# Tuning a minibinder against a bacterial DUF559 protein

The target is a bacterial protein containing a DUF559 domain. Its binding site combines lysine- and arginine-rich stretches with a hydrophobic patch beside the C-terminal helix.

Target sequence: MPSNNHYNKHLKHPAKRLRNEMTKAEASLWKYILSKRQVYGQQFRRQRPIDNYIVDFVCLPLKLIIEVDGITHTYEEVTENDKIRQLKLESLGFKVIRFTDEEVSTSISSVYRNIAYEVEVLMAKIQNE

The binder is a 69-residue miniprotein that meets this site with two helices and the loop between them.

Starting design: MELTPKERARRNIRKYMRLFEVQLQYAIPEFIDAVKDGDLEDAEEAFEDIIGATKYYARKVREELKKLQ

Folding the sequences together gives this model.
């Protein structure tokens, strides 16, 4: 396991800018679900550099990445880049789950339950290892 | 086979302490690296992670310890 949790210092300033410019959906997900250890005491980081990417949200101890995709991410070209990104992050041991802006905006309770389920599963794996 | 209430409490304590240990394994290097890099905002966030994990797991473990009386 890399000692710096795959942190890429070259992405520090772009990541800081993105934290200050969150979309409405990202801000809602952070406020209503992820901040303040709301999901079984787990701490998430926002816009964290990992390898050559800046991920929307990550829980490092669980290696769980959560991404919120805008409607423009449904174009085929964007989808191929998302696949490459996801495969690379998975090769580093991360699990990646994705929600659309619409899901976060209109179905926040369902998004919460999905995230809580994934967190619980990952915690159980750690507890049983 | 079913665990007794006390056996279950001891198991739960081990599980909470394992999660706490893993949280610290990630947060402590993050803090140290942030300090080395002069990233004081990141260092504060990592330190707050350590504090938050400690408070959360202390509460969970204390709840289980009461069951051992």
């Amino acid at each position: 396991m890399p000692s710096n949790n795959h942190y890429n210092k070259h992405l520090k300033h772009p990541a800081k800018r993105l934290r200050n410019e969150m979309t409405k959906a990202e801000a809602s997900l952070w406020k209503y679900i992820l901040s303040k250890r709301q999901v079984y005491g787990q701490q998430f980081r926002r816009q964290r550099p990992i390898d050559n990417y800046i991920v929307d949200f990550v829980c490092l101890p669980l290696k769980l990445i959560i991404e919120v995709d805008g409607i423009t991410h449904t174009y085929e070209e964007v989808t191929e880049n998302d696949k490459i990104r996801q495969l690379k992050l998975e090769s580093l041991g991360f699990k990646v789950i994705r929600f659309t802006d619409e899901e976060v905006s209109t179905s926040i309770s369902s998004v919460y339950r999905n995230i809580a389920y994934e967190v619980e599963v990952l915690m159980a794996k750690i507890q049983n290892e | 086979m079913e665990l007794t209430p006390k056996e279950r409490a001891r198991r739960n304590i081990r599980k909470y302490m394992r999660l706490f240990e893993v949280q610290l394994q990630y947060a402590i290097p993050e803090f140290i690296d942030a300090v080395k890099d002069g990233d004081l905002e990141d260092a504060e966030e990592a330190f707050e992670d350590i504090i938050g994990a400690t408070k959360y797991y202390a509460r969970k473990v204390r709840e289980e310890l009461k069951k051992l009386q």

All structures here are computer models, and the outcomes are predicted from them rather than measured. Every mutation is in the binder. Each variant is built on and compared with the working design, the best so far, which changes only when a variant outperforms it.

## Q23K, P29T and A46E

Q: Binder Q23 rests on target P61, P29 has no steady contact, and A46 grazes target R45. What do lysine, threonine and glutamate do in their places?

A: The variant is expected to be a much weaker binder. No reliable complex emerges, so the cause is uncertain, though a lysine may be unwelcome on so positive a surface.

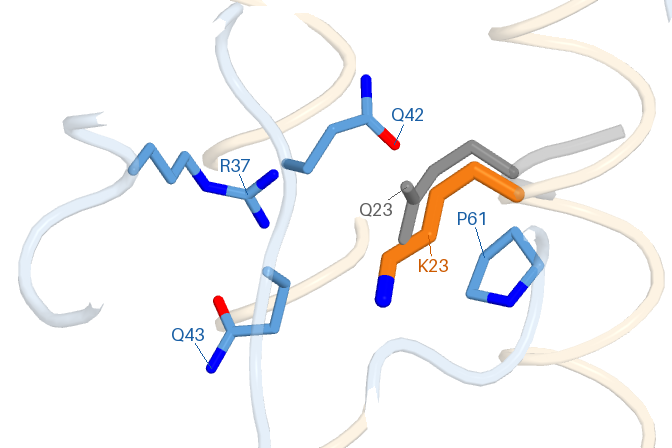
Q23K beside target R37, Q42, Q43 and P61, with the old side chain gray, the new one orange and the target's residues blue. In every panel, a dashed line is a polar contact in that particular model; the discussion ignores those that don't recur across predictions.

## G52Y and A53L

Q: G52 and A53, in the binder's second helix, only brush target R37. What happens when both grow?

A: The pair underperforms badly in silico and has no dependable docked model. Two bulky side chains may crowd a spot where the helix runs close to the target.

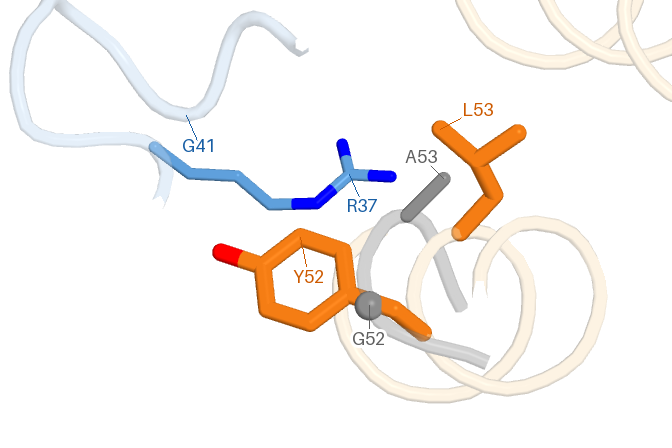
G52Y and A53L with target R37 and G41.

## L19R, D33N and Y57A

Q: Binder L19 lies against target M123, I126 and Q127, D33 skims target S3 and N4, and Y57 hydrogen-bonds to target Q42. How does replacing all three fare?

A: A weaker binder is expected. R19 keeps only target M123, A57 loses contact, and N33 changes little. Binder R18 also leaves target I126. A charge on the hydrophobic patch and a missing tyrosine are both plausible costs.

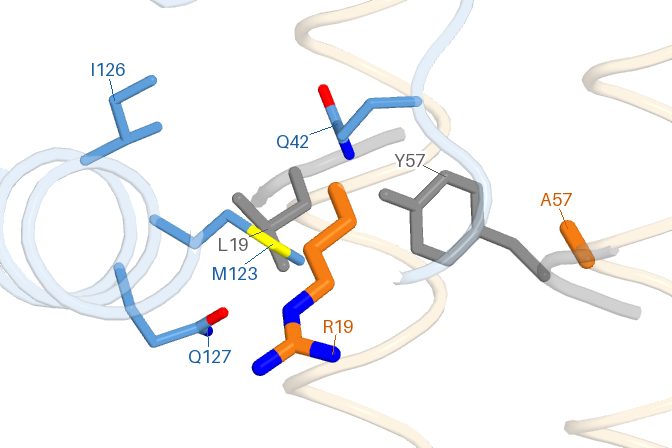
L19R and Y57A with target Q42, M123, I126 and Q127.

## E45Y and Y56V

Q: Binder E45 lightly touches target R45, while Y56 covers target Y40 and G41 and hydrogen-bonds to the Y40 backbone. What follows from moving a ring into one position and out of the other?

A: In silico, the variant underperforms by a wide margin, and its placement is unreliable. It may miss the acid near the arginine, the flat ring over the target loop, or both.

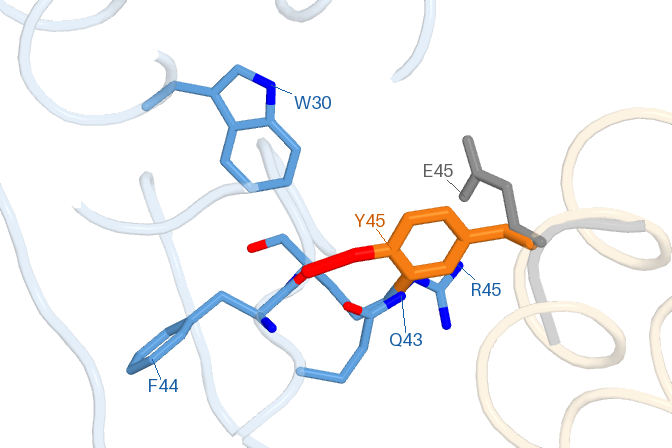
E45Y near target W30, Q43, F44 and R45.

## V22A and Y26F

Q: In the first helix, binder V22 contacts target P61 and I126, and Y26 contacts target N5, L60 and P61. What does trimming each do?

A: The result is expected to be a far weaker binder. With no trustworthy complex to inspect, these modest changes leave the drop unexplained.

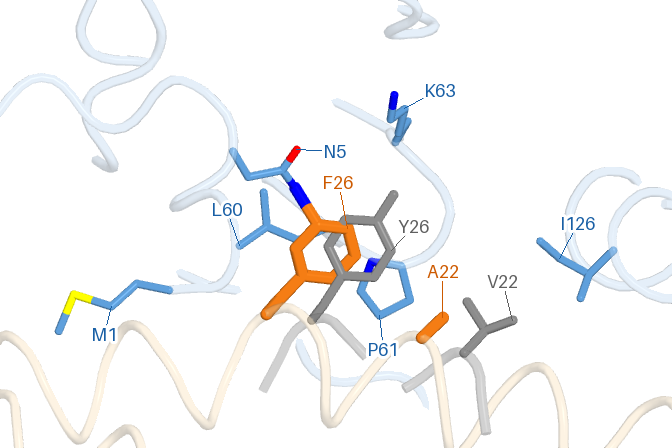
Y26F and V22A with target N5, L60, P61 and I126.

## R18M, Y26W and A53Q

Q: Binder R18 leans on target I126, Y26 on target N5, L60 and P61, and A53 just reaches target R37. How do methionine, tryptophan and glutamine compare?

A: They underperform severely in silico, without settling into a convincing pose. Extra bulk at 26 or 53 could be responsible, as could losing the arginine.

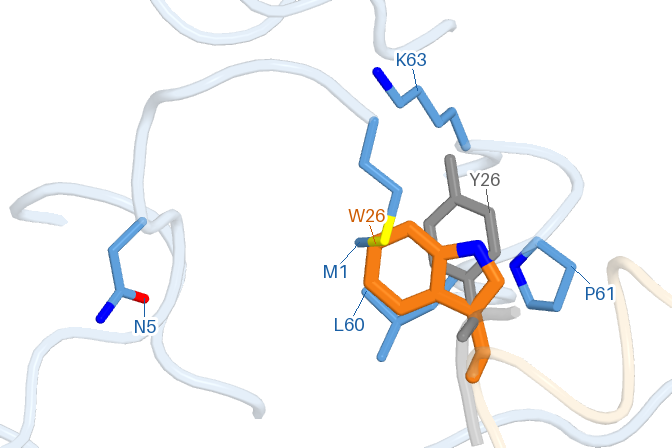
Y26W among target N5, L60, P61 and K63.

## E30D, D39E and D49S

Q: Binder E30 forms salt bridges with target R45 and R48 and a hydrogen bond with N5. Loop residue D39 pairs with target K12, and D49 meets target R37, Q43 and R45. What comes of resizing two acids and removing the third?

A: The variant is expected to be a much weaker binder. D30 keeps its salt bridges, E39 adds target K16, and S49 loses R45 but hydrogen-bonds to Q43. Binder L19 and V22 slip off target Q127 and I126, respectively. The binder may have shifted, but the contacts hardly explain so large a fall.

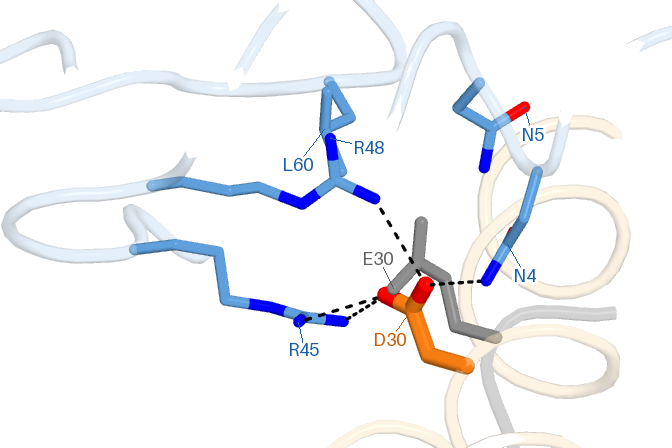
E30D with target N4, N5, R45 and R48.

## D37E and Y56F

Q: Binder D37 pairs with target K9, and Y56 packs against and hydrogen-bonds to the loop at target Y40. What if the acid lengthens and the ring loses its hydroxyl?

A: The variant performs about the same in silico and is not kept. E37 loses its contact, while F56 still covers target Y40 and G41. Both the salt bridge and the hydrogen bond appear dispensable.

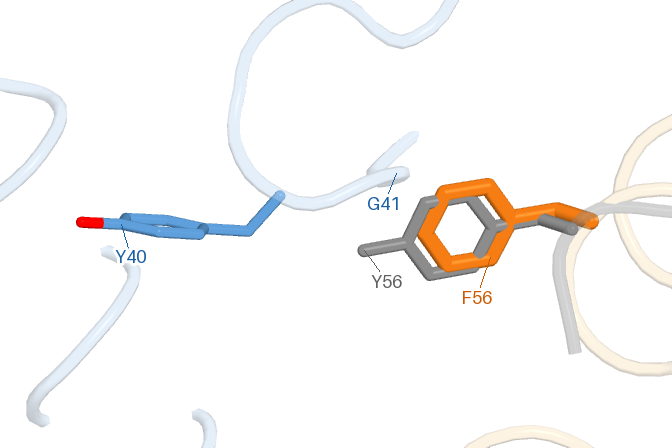
Y56F beside target Y40 and G41.

## E30L and D37S

Q: Binder E30 engages target N5, R45 and R48, and D37 engages target K9. What is the effect of neutralizing both?

A: A far weaker binder is expected. L30 merely brushes the arginines, and S37 makes no steady contact. Since D37E gives up the K9 pairing harmlessly, the loss of E30 is the likelier cause.

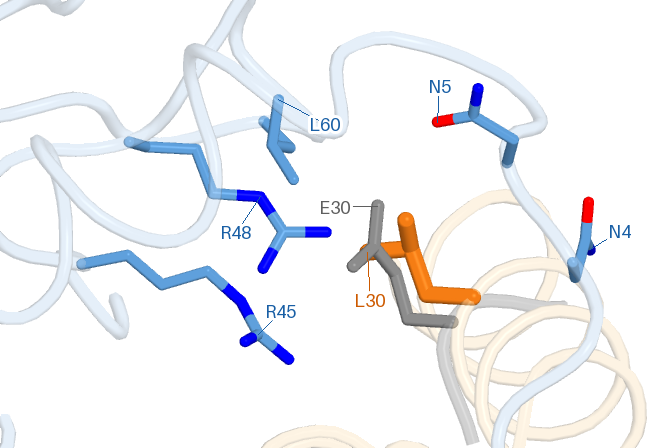
E30L with target R45, R48 and L60.

## K15L, V22S and Q23E

Q: Along the binder's first helix, K15 touches target Q127, V22 touches target P61 and I126, and Q23 touches P61. What do leucine, serine and glutamate bring?

A: This variant outperforms by a wide margin in silico and becomes the working design. L15 packs against target I126 and Q127, S22 retains P61, and E23 adds a salt bridge to target R37. Binder R11, N12 and R18 gain contacts on the target's C-terminal helix as L19 pulls back. The new packing and charge pairing probably help, but their shares cannot be separated.

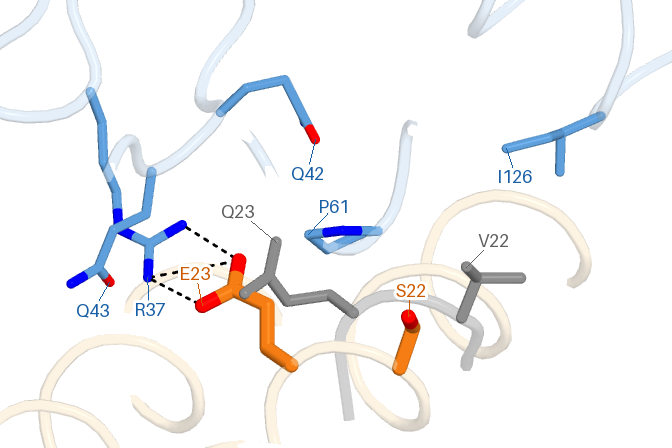
Q23E and V22S with target R37, P61 and I126.

## L19V and D42K

Q: Binder L19 now only skims the hydrophobic patch, and D42 pairs with target K12 and K16. What happens with a smaller side chain at one and the opposite charge at the other?

A: The variant is expected to be a much weaker binder. V19 rests on target P61, K42 loses contact, and binder D39 drops its salt bridge to target K12. Repulsion between lysines is a likely explanation.

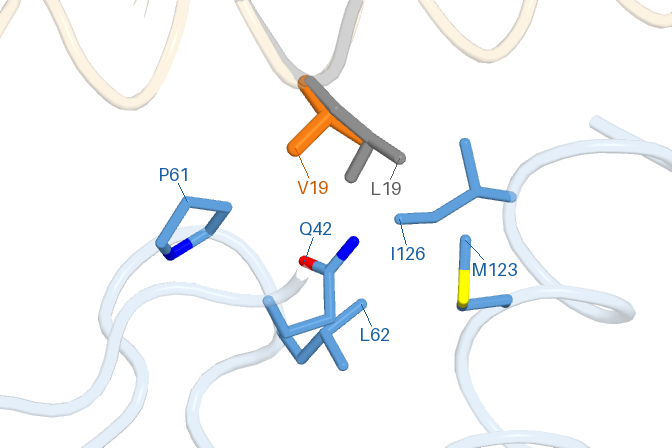
L19V with target P61, L62, M123 and I126.

## E23Q, Y26K and D49N

Q: Binder E23 pairs with target R37, Y26 contacts target N4, N5, L60 and P61, and D49 hydrogen-bonds to target Q43. How do two amides and a lysine fare?

A: They underperform heavily in silico, and no credible complex forms. All three make the binder more positive, which probably suits this basic site poorly.

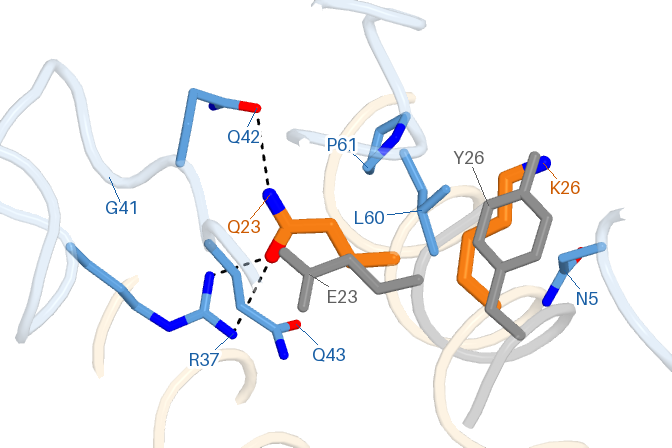
Y26K and E23Q with target N5, R37, L60 and P61.

## R11K and D49L

Q: Binder R11 lies against target Q127, and D49 hydrogen-bonds to target Q43. What changes with lysine and leucine?

A: The variant is expected to be a stronger binder and takes over as the working design. K11 adds a backbone hydrogen bond with target Q127 and a hydrogen bond to N128. L49 packs against target Q43 and R45, whose long side chains offer nonpolar surface despite their polar tips. Either change could account for the gain.

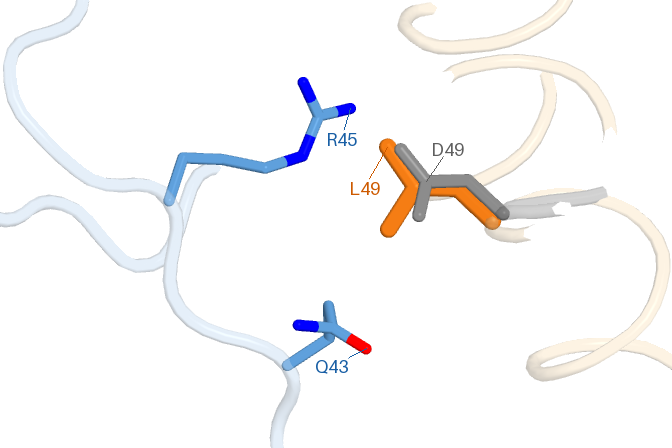
D49L against target Q43 and R45.

## R18T, L19F and D33L

Q: Binder R18 packs on target I126, hydrogen-bonds to its backbone and pairs with target E129. L19 skims the hydrophobic patch, and D33 now pairs with target K9. What does a less charged trio do?

A: It underperforms in silico. F19 packs against target L62, M123 and I126, but T18 and L33 keep only glancing contacts, and binder K11, N12 and L15 each lose an interaction. The added packing apparently cannot offset these losses.

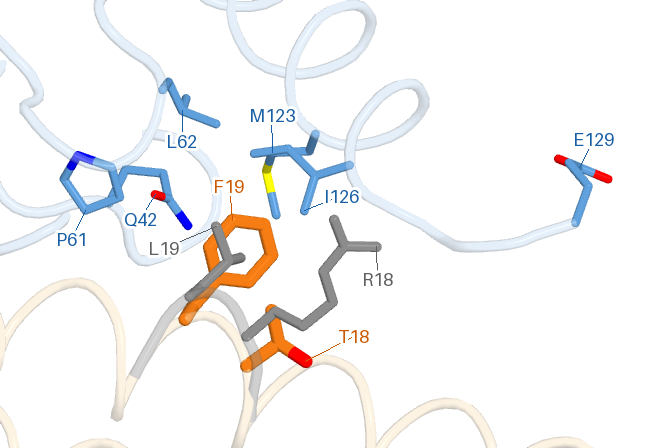
L19F and R18T with target L62, M123, I126 and E129.

## L15M, L49D and G52E

Q: Binder L15 sits on target I126 and Q127, L49 sits on target Q43 and R45, and G52 grazes target R37. What follows from a methionine and two acids?

A: The expectation is a weaker binder. E52 gains a salt bridge to target R37, but M15 trades I126 for M123, and D49 scarcely reaches its neighbours. The leucines' packing seems worth more than the new charge pair.

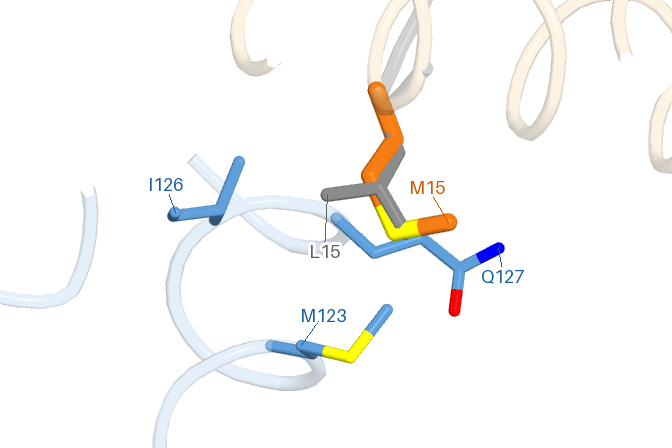
L15M with target M123, I126 and Q127.

## Y26A and A53T

Q: Binder Y26 rests on target N5 and L60, and A53 brushes target R37. What if the first shrinks and the second gains a hydroxyl?

A: The variant is level with the working design in silico and is not carried forward. A26 makes a backbone hydrogen bond with target N4, and T53 hydrogen-bonds to target R37 and Q43. Either the ring is dispensable here or the new bonds compensate for it.

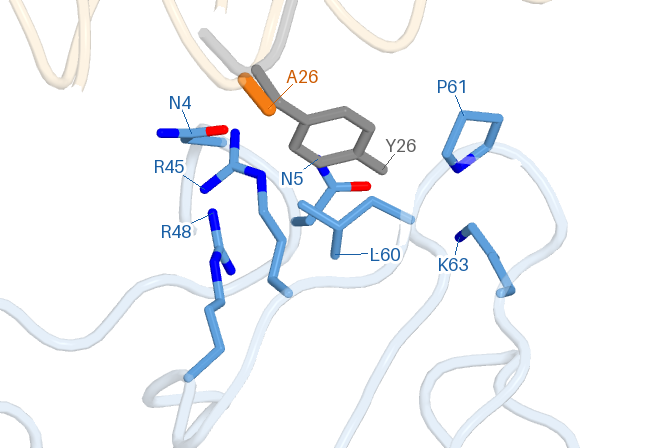
Y26A near target N4, N5, L60 and P61.

## R18Q, A27G and L49F

Q: Binder R18 holds target I126 and E129, A27 grazes target R45, and L49 covers target Q43 and R45. How do glutamine, glycine and phenylalanine perform?

A: Together they underperform in silico. F49 keeps the leucine's partners, but Q18 loses the arginine's hydrogen bond and salt bridge. That loss, shared with R18T, is a likely cause, and G27 may also loosen the helix.

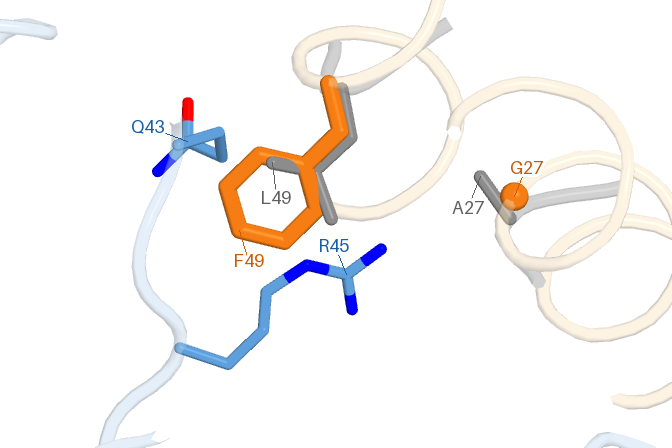
L49F and A27G with target Q43 and R45.

## L15I and E30Q

Q: Binder L15 contacts target I126 and Q127, and E30 bridges target R45 and R48. What do their close chemical relatives do?

A: This variant is expected to be a weaker binder. I15 loses target I126, and Q30 has only a hydrogen bond to R45. Binder K11 and N12 lose hydrogen bonds too. Both the leucine's shape and the glutamate's charge may matter.

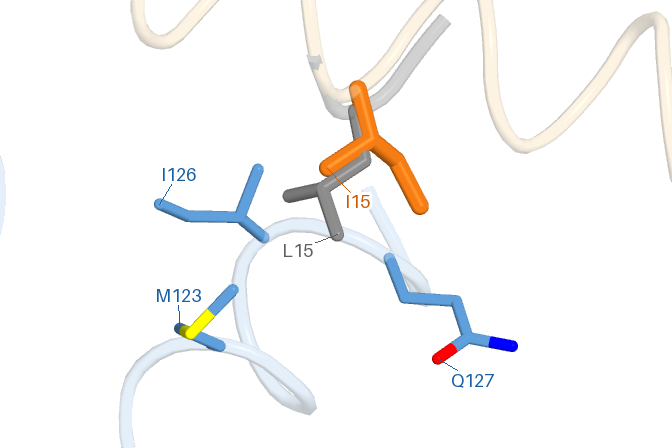
L15I with target M123, I126 and Q127.

## K11R and G52E

Q: Binder K11 hydrogen-bonds with target Q127 and N128, and G52 lightly touches target R37. What results from restoring the arginine and adding an acid?

A: Performance in silico is essentially unchanged, so the working design stays. R11 keeps its packing but not the hydrogen bonds, while E52 pairs with target R37. These effects may cancel, or both may be small.

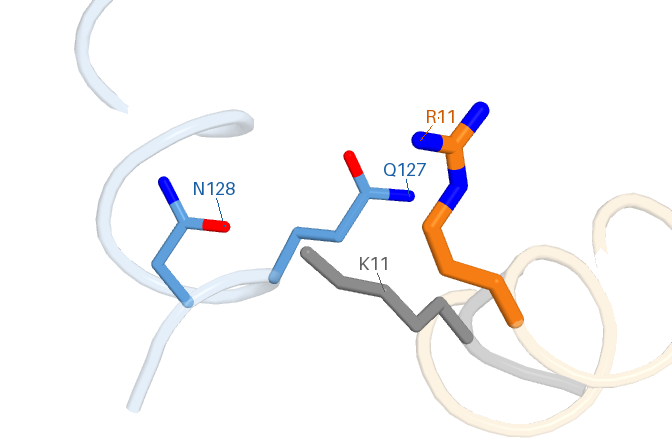
K11R beside target Q127 and N128.

## The resulting design

The best design carries R11K, K15L, V22S, Q23E and D49L. It is expected to be a much stronger binder than the starting design, and its interface is modelled with confidence.

Final design: MELTPKERARKNIRLYMRLFESELQYAIPEFIDAVKDGDLEDAEEAFELIIGATKYYARKVREELKKLQ

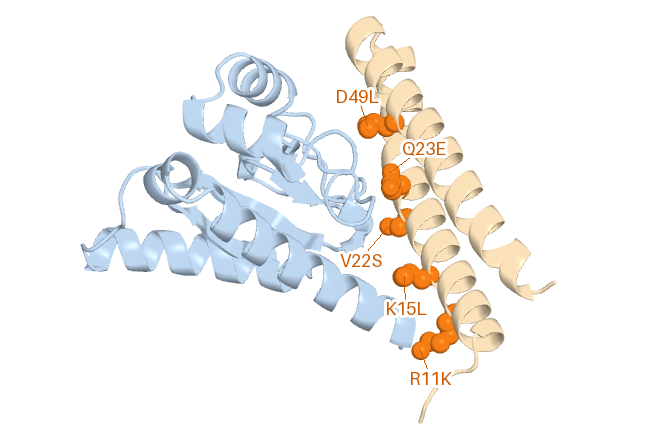
The final complex, with the target pale blue, the binder pale orange and the side chains that differ from the start as orange spheres.

## What this target wants

Because mutations come in groups, each preference is an inference. The predictions favor acids facing the target's basic residues: binder E23 at target R37, E30 at target R45 and R48, and D39 and D42 at the lysines K12 and K16. Every variant replacing E30 does worse, even with aspartate.

They also favor leucine at binder position 15, against target I126 and Q127, and at 49, against target Q43 and R45. Binder R18 supplies a useful positive charge, pairing with target E129 while holding I126. Serine is accommodated at 22, and a ring at 56 appears more important than its hydroxyl. Positions 11 and 26 show some latitude.

The predictions argue against new positive charges facing the basic surface, against stripping away the acids at 23, 30 and 42, and against enlarging 52 and 53 together with bulky side chains.